# Varying a minibinder against Syd

Our target was the protein Syd from Alteromonas mediterranea.

Target sequence: MALTISAQLDKFVSSYVEHAKGEGLKIAFDSEWPSPCYEETAKDGELVEWAPKRQSPPLSFNNVEDALSLKLHADYCCYFTTYYSDNLKAKAPQGDCELLQVFNREDFERLQQNLIGHLLMKQRLNQAPTLFFGLTDEEDFILTVINETGEVALEQVGQAPTQILANSLAEFIEQLSPLNA

Starting binder: GNEDFDTDEDDPELFYKLLKENINNPDFLIDFFEKKMKRKRIPKPLAVQSFLIYILLEGPDEETVNKIYEYLEKKYPKILEKAIKVLEEYYKKR

The predicted pose of the binder on its target:
Amino acid sequence: MALTISAQLDKFVSSYVEHAKGEGLKIAFDSEWPSPCYEETAKDGELVEWAPKRQSPPLSFNNVEDALSLKLHADYCCYFTTYYSDNLKAKAPQGDCELLQVFNREDFERLQQNLIGHLLMKQRLNQAPTLFFGLTDEEDFILTVINETGEVALEQVGQAPTQILANSLAEFIEQLSPLNA
Amino acid sequence: GNEDFDTDEDDPELFYKLLKENINNPDFLIDFFEKKMKRKRIPKPLAVQSFLIYILLEGPDEETVNKIYEYLEKKYPKILEKAIKVLEEYYKKR
């Protein structure tokens, strides 16, 4: 089948859930942060089971694109509009990472605001736009999609990307295995 | 019932406009940083450092810069240090 973002996320998410089968996925319940991802409810702070859930209908980045007069790479947009989820811990060939996700609609709005801030910073620094989607174990090193090319890169906040990690986001996700613990 | 200060942050287009309109308003900018730091699921470098670098490059007046530095030096000195290092590299290369 085609190598698509949604197909690669489906595979990774299925593997992530299966990897946790003995313990399950647990997150502290927060009634002020409602999410389709909760499988049960409890008192605030108590651990509850959760799972990634497909967005239906999918959200969109139209507000960001309009605000910045900038077309975002379609792979990036697909990545953040396929699931609601907690962040996903993963192992890549280059090292451990944490894939950012959005837990609910309000979390997506926070992602959009933070993406605008990143893109405005890049613009003012005369750097080409990049689109963050992941964290590394080094404090301010992040994973980004290069907007023009769709390549995945390692980037320090405020600097141009230093290393290409994959030719596409789908290819990068394909190489991941879960680290949920 | 709207929460006035939250609705401005949730509209990306209005948020961008309000930030620029208030570039010389230190109380507005400090309140903005405090709201970012209260948000749970975004790492602080992405939530604060990028906006700090952007704001400083937009060129706030001296009073605003001093008040922002005072606030961040007390609350988040490592974020301030990293942002200043980026700006120093940028101006060194110009």

Every structure and binding effect described here was predicted by computation, and none was measured.

## 1. Positions 28 and 54

With lysine in place of the binder's Phe28 and phenylalanine in place of Tyr54, predicted binding suffered, so the starting design remained our reference. Position 28 had no consistent target contact either way. In helix 3, Tyr54 had rested against Syd's Leu120, Met121 and Arg124; phenylalanine, lacking the hydroxyl, kept only Arg124, and the binder shifted. That points to position 54, although Lys28 could have disturbed the binder's fold.

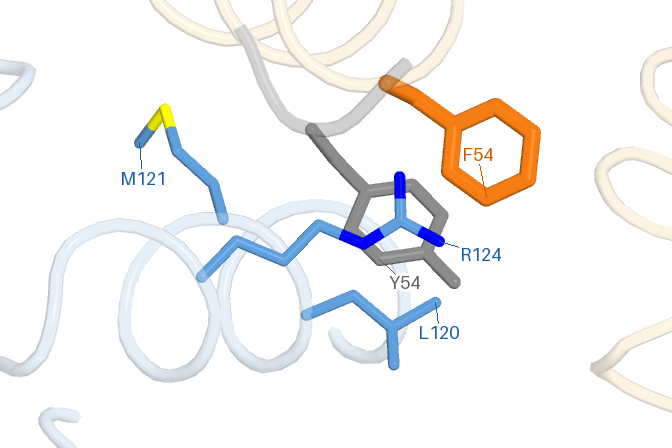
Phenylalanine (new, orange) replaces Tyr54 (old, gray), with Syd's Leu120, Met121 and Arg124 in blue. Only one of the repeated predictions is pictured each time, with dashes for its possible hydrogen bonds; the discussion ignores those that don't recur across predictions.

## 2. Positions 51 and 53

Tyrosine in place of both Phe51 and Ile53 was evaluated next, and the prediction was strongly unfavorable. In helix 3, Phe51 had covered Syd's Gly117, while Ile53 met Syd's Met121 and Leu125. The candidate could not be placed reliably, so we can only infer that these snug sites resisted extra bulk or polarity.

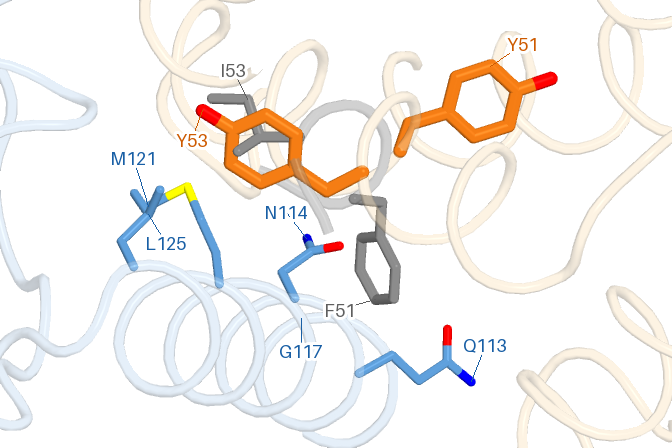
Tyrosines replace Phe51 and Ile53, shown with Syd's Gly117, Met121 and Leu125.

## 3. Positions 35 and 42

Tyrosine in place of Lys35, with methionine in place of Ile42, was a gain for predicted binding, and this became the reference. Loop residue Ile42 had only grazed Syd's Asn114; the longer, flexible methionine lay against Syd's Arg110. Nearby, binder Arg41 gained a hydrogen bond to Syd's Asn87. Position 35, in helix 2, had no persistent contact, so a better-seated loop is plausible, but neither substitution was tested alone.

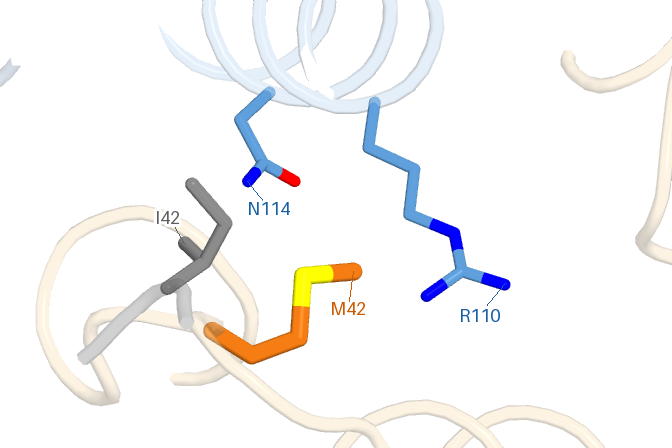
Methionine replaces Ile42, shown with Syd's Arg110 and Asn114.

## 4. Positions 9 and 10

As for phenylalanine in place of Glu9 and alanine in place of Asp10, modelled binding was essentially unaffected, and the reference stood. Position 9, in the opening loop, moved its backbone hydrogen bond from Syd's Asn63 to Gln113, where the ring also settled. Position 10 stayed peripheral. Binder Tyr16 lost contacts, perhaps cancelling any benefit.

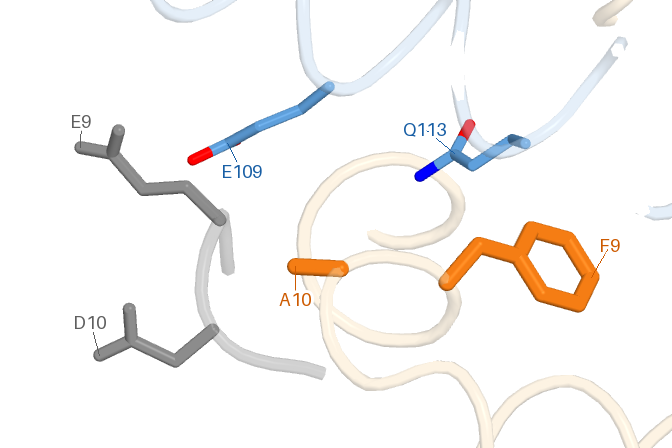
Phenylalanine and alanine replace Glu9 and Asp10 near Syd's Glu109 and Gln113, with the old binder overlaid on the new pose.

## 5. Positions 9 and 90

Phenylalanine in place of both Glu9 and Tyr90 was assessed, and the computed call was neutral, leaving the reference unchanged. Phe9 again met Syd's Gln113. In helix 5, Phe90 stayed against Syd's Leu125 but lost tyrosine's hydrogen bond to the target backbone at Arg124, suggesting that this bond was dispensable.

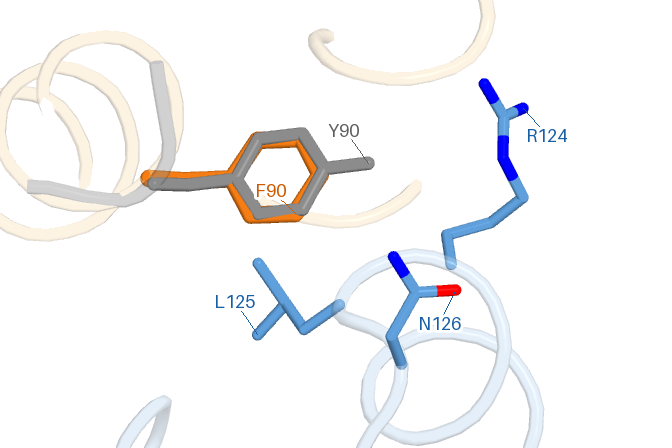
Phenylalanine replaces Tyr90, shown with Syd's Arg124, Leu125 and Asn126.

## 6. Positions 54 and 58

Aspartate in place of Tyr54, with tryptophan in place of Glu58, was a large loss for predicted binding. Consider what helix 3 gave up: a ring against Syd's Leu120 and Met121, and a salt bridge to Syd's Arg124. No dependable complex emerged, but putting a charge against that greasy patch probably added to the cost.

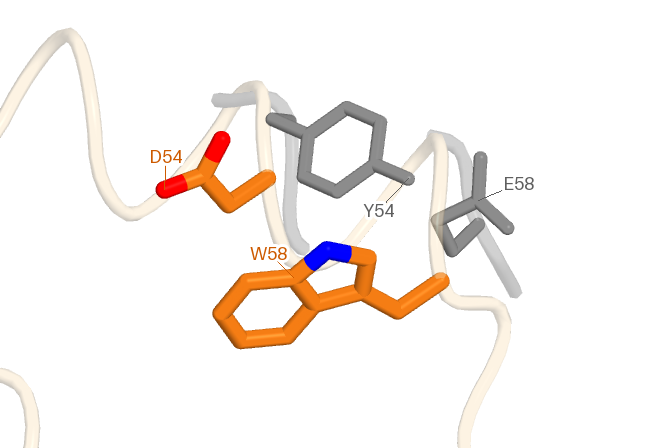
Aspartate and tryptophan replace Tyr54 and Glu58, with the old binder overlaid on the new pose.

## 7. Positions 16 and 90

With isoleucine in place of Tyr16 and phenylalanine in place of Tyr90, predicted binding improved, giving a new reference. In helix 1, Ile16 gave up hydrogen bonds to Syd's backbone but kept nonpolar contact with its Ile116 and Leu120, while binder Pro12, Phe15 and Phe51 gained contacts. Phe90 still met Syd's Leu125. Since Phe90 had appeared in a neutral pair, we might suspect that the smaller Ile16 let its neighbors settle.

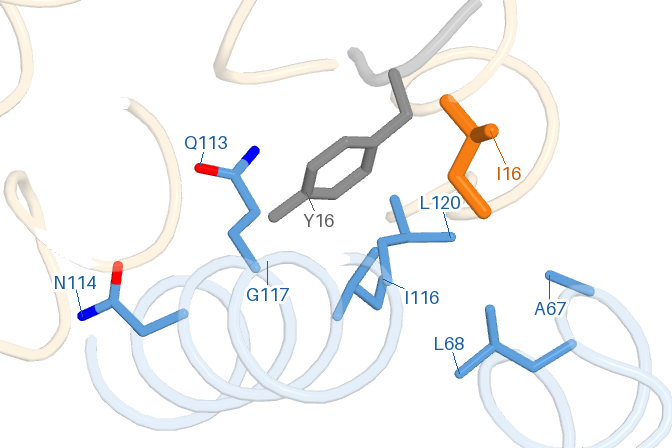
Isoleucine replaces Tyr16, shown with Syd's Gln113, Ile116, Gly117 and Leu120.

## 8. Positions 13 and 46

Lysine in place of Glu13 and valine in place of Leu46 were evaluated together; the prediction was neutral, and neither was kept. Lys13, in helix 1, retained contact with Syd's Ala67 and added Asp66. In helix 3, the shorter valine still reached Syd's Phe132 but lost Ile142. Small gains and losses may have balanced.

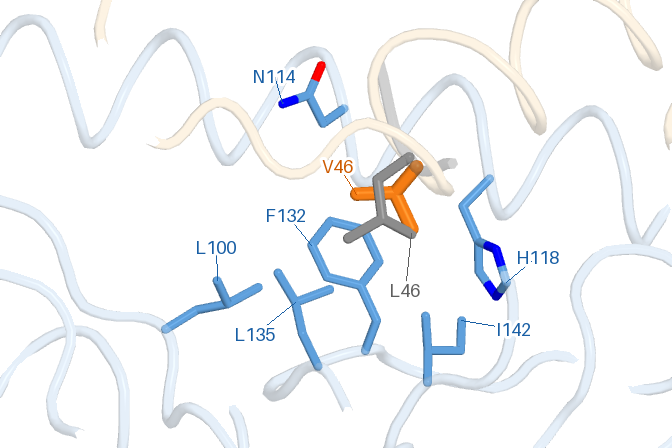
Valine replaces Leu46, shown with Syd's Phe132, Leu135 and Ile142.

## 9. Positions 36 and 39

Leucine in place of Lys36, with glutamine in place of Arg39, was a slight gain for computed binding, and this became the reference. Leu36, in helix 2, gave up a hydrogen bond to Syd's Asn114. In the adjoining loop, Gln39 stayed against Syd's Arg110 and hydrogen-bonded to its Gln113 and Asn114. Removing positive charge near that arginine may have helped, as may new contacts from binder Tyr35.

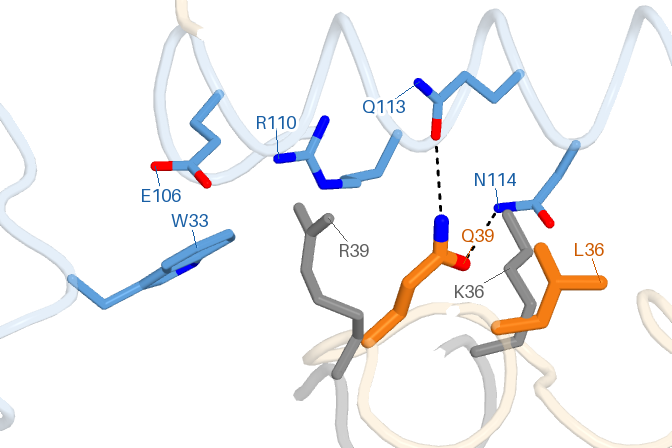
Leucine and glutamine replace Lys36 and Arg39, shown with Syd's Arg110, Gln113 and Asn114.

## 10. Positions 40 and 90

With tyrosine in place of Lys40 and methionine in place of Phe90, predicted binding hardly moved, so the reference stayed. Loop residue 40 lost its salt bridge to Syd's Asp30 but remained against Trp33. Methionine took over the contact with Syd's Leu125, suggesting that a ring was optional there.

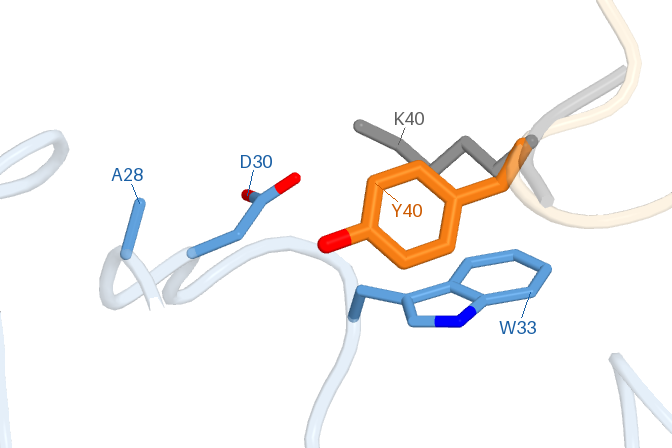
Tyrosine replaces Lys40, shown with Syd's Ala28, Asp30 and Trp33.

## 11. Positions 6 and 40

Tryptophan in place of both Asp6 and Lys40 drew a neutral prediction and was not carried forward. These loop positions surrendered salt bridges to Syd's Arg110 and Asp30. In return, Trp6 met Syd's Gln113, and Trp40 spread across Syd's Ile27, Trp33 and Phe103. Apparently the added surface only repaid what was lost.

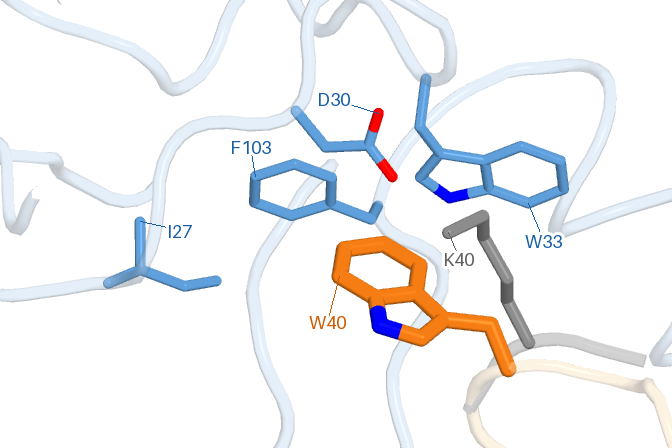
Tryptophan replaces Lys40, shown with Syd's Ile27, Asp30, Trp33 and Phe103.

## 12. Positions 9 and 15

Phenylalanine in place of Glu9, with glutamine in place of Phe15, was predicted to be binding-neutral, and the reference held. Glu9 had no regular partner in this reference, whereas Phe9 reached Syd's Gln113. In helix 1, Gln15 preserved contact with Syd's Gln113 and Ile116 and hydrogen-bonded to the former's backbone, perhaps compensating for the missing ring.

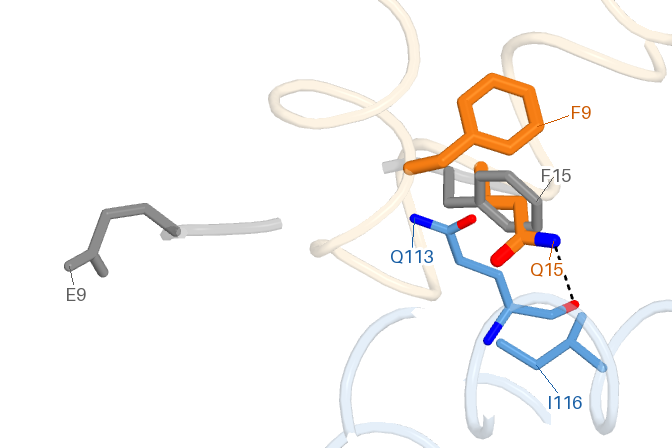
Phenylalanine and glutamine replace Glu9 and Phe15, shown with Syd's Gln113 and Ile116.

## 13. Positions 9 and 13

As for phenylalanine in place of Glu9 and lysine in place of Glu13, expected binding was about the same, and neither was retained. Phe9 found Syd's Gln113, and Lys13 touched Syd's Asp66 as well as Ala67. Notice that more contact in this region did not bring a better prediction.

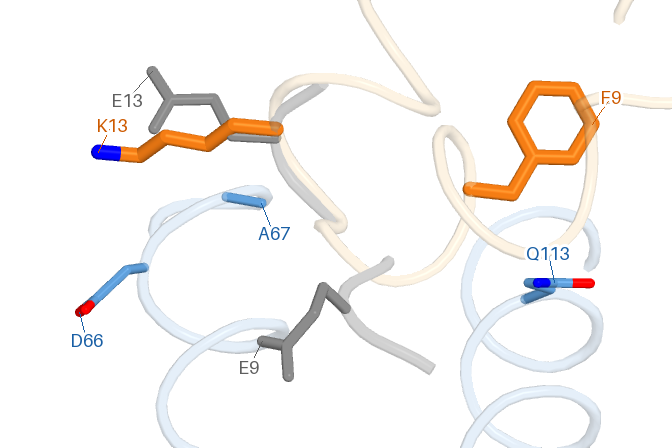
Phenylalanine and lysine replace Glu9 and Glu13, shown with Syd's Asp66, Ala67 and Gln113.

## 14. Positions 40 and 57

Phenylalanine in place of Lys40 and lysine in place of Leu57 were assessed, and the computed call was unfavorable. Phe40 kept Syd's Trp33 but lost the salt bridge to Asp30. In helix 3, Lys57 lost leucine's contact with Syd's Leu125 and brought positive charge beside Syd's Arg124. Other rings at position 40 had been tolerated, making Lys57 the likelier cause.

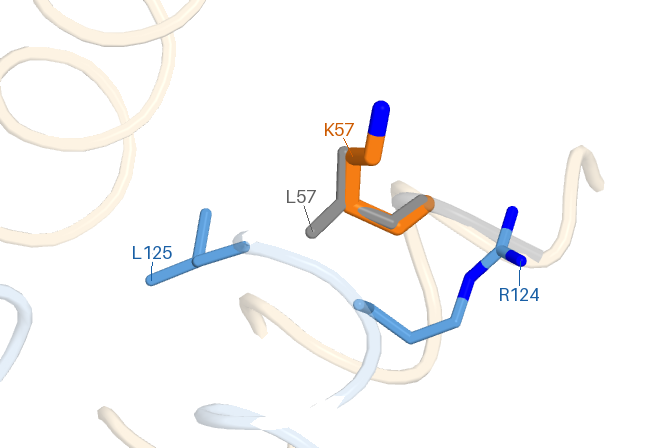
Lysine replaces Leu57, shown with Syd's Arg124 and Leu125.

## What Syd wants from a binder

The best design overall was candidate 9, predicted to bind far better than the start. It carried Ile16, Tyr35, Leu36, Gln39, Met42 and Phe90.

Final binder: GNEDFDTDEDDPELFIKLLKENINNPDFLIDFFEYLMKQKRMPKPLAVQSFLIYILLEGPDEETVNKIYEYLEKKYPKILEKAIKVLEEFYKKR

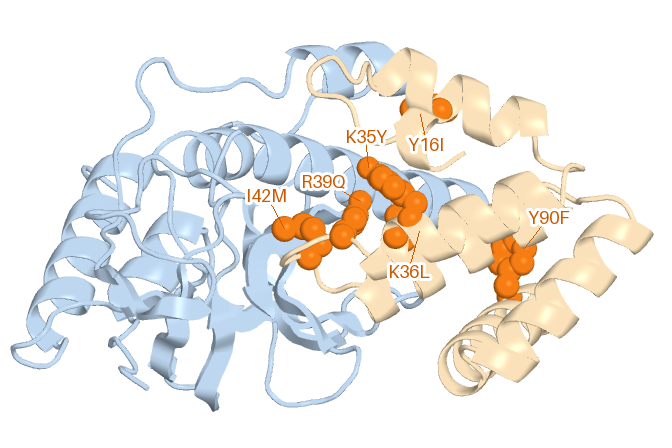
The final complex shows Syd in pale blue and the binder in pale orange, with side chains that differ from the start as orange spheres.

So what did the predictions favor? At the center, they favored a largely hydrophobic face on binder helix 3: Phe51, Ile53, Tyr54 and Leu57 against Syd's helix from Gly117 to Leu125, with binder Glu58 pairing with Syd's Arg124.

Around it, they favored a compact nonpolar residue at binder position 16, tyrosine at 35, a neutral hydrogen-bonding group at 39 alongside leucine at 36, and flexible methionine at 42, though all arrived in paired substitutions. Position 90 accepted a ring or methionine, and position 40 lysine or a ring. Binder Arg41, never varied, paired with Syd's Asp86 and Asp107.

The predictions argued against tyrosines at 51 and 53 together, disturbing Tyr54 and Glu58, and positive charge at 57. Adding aromatic bulk to the opening loop brought no evident benefit.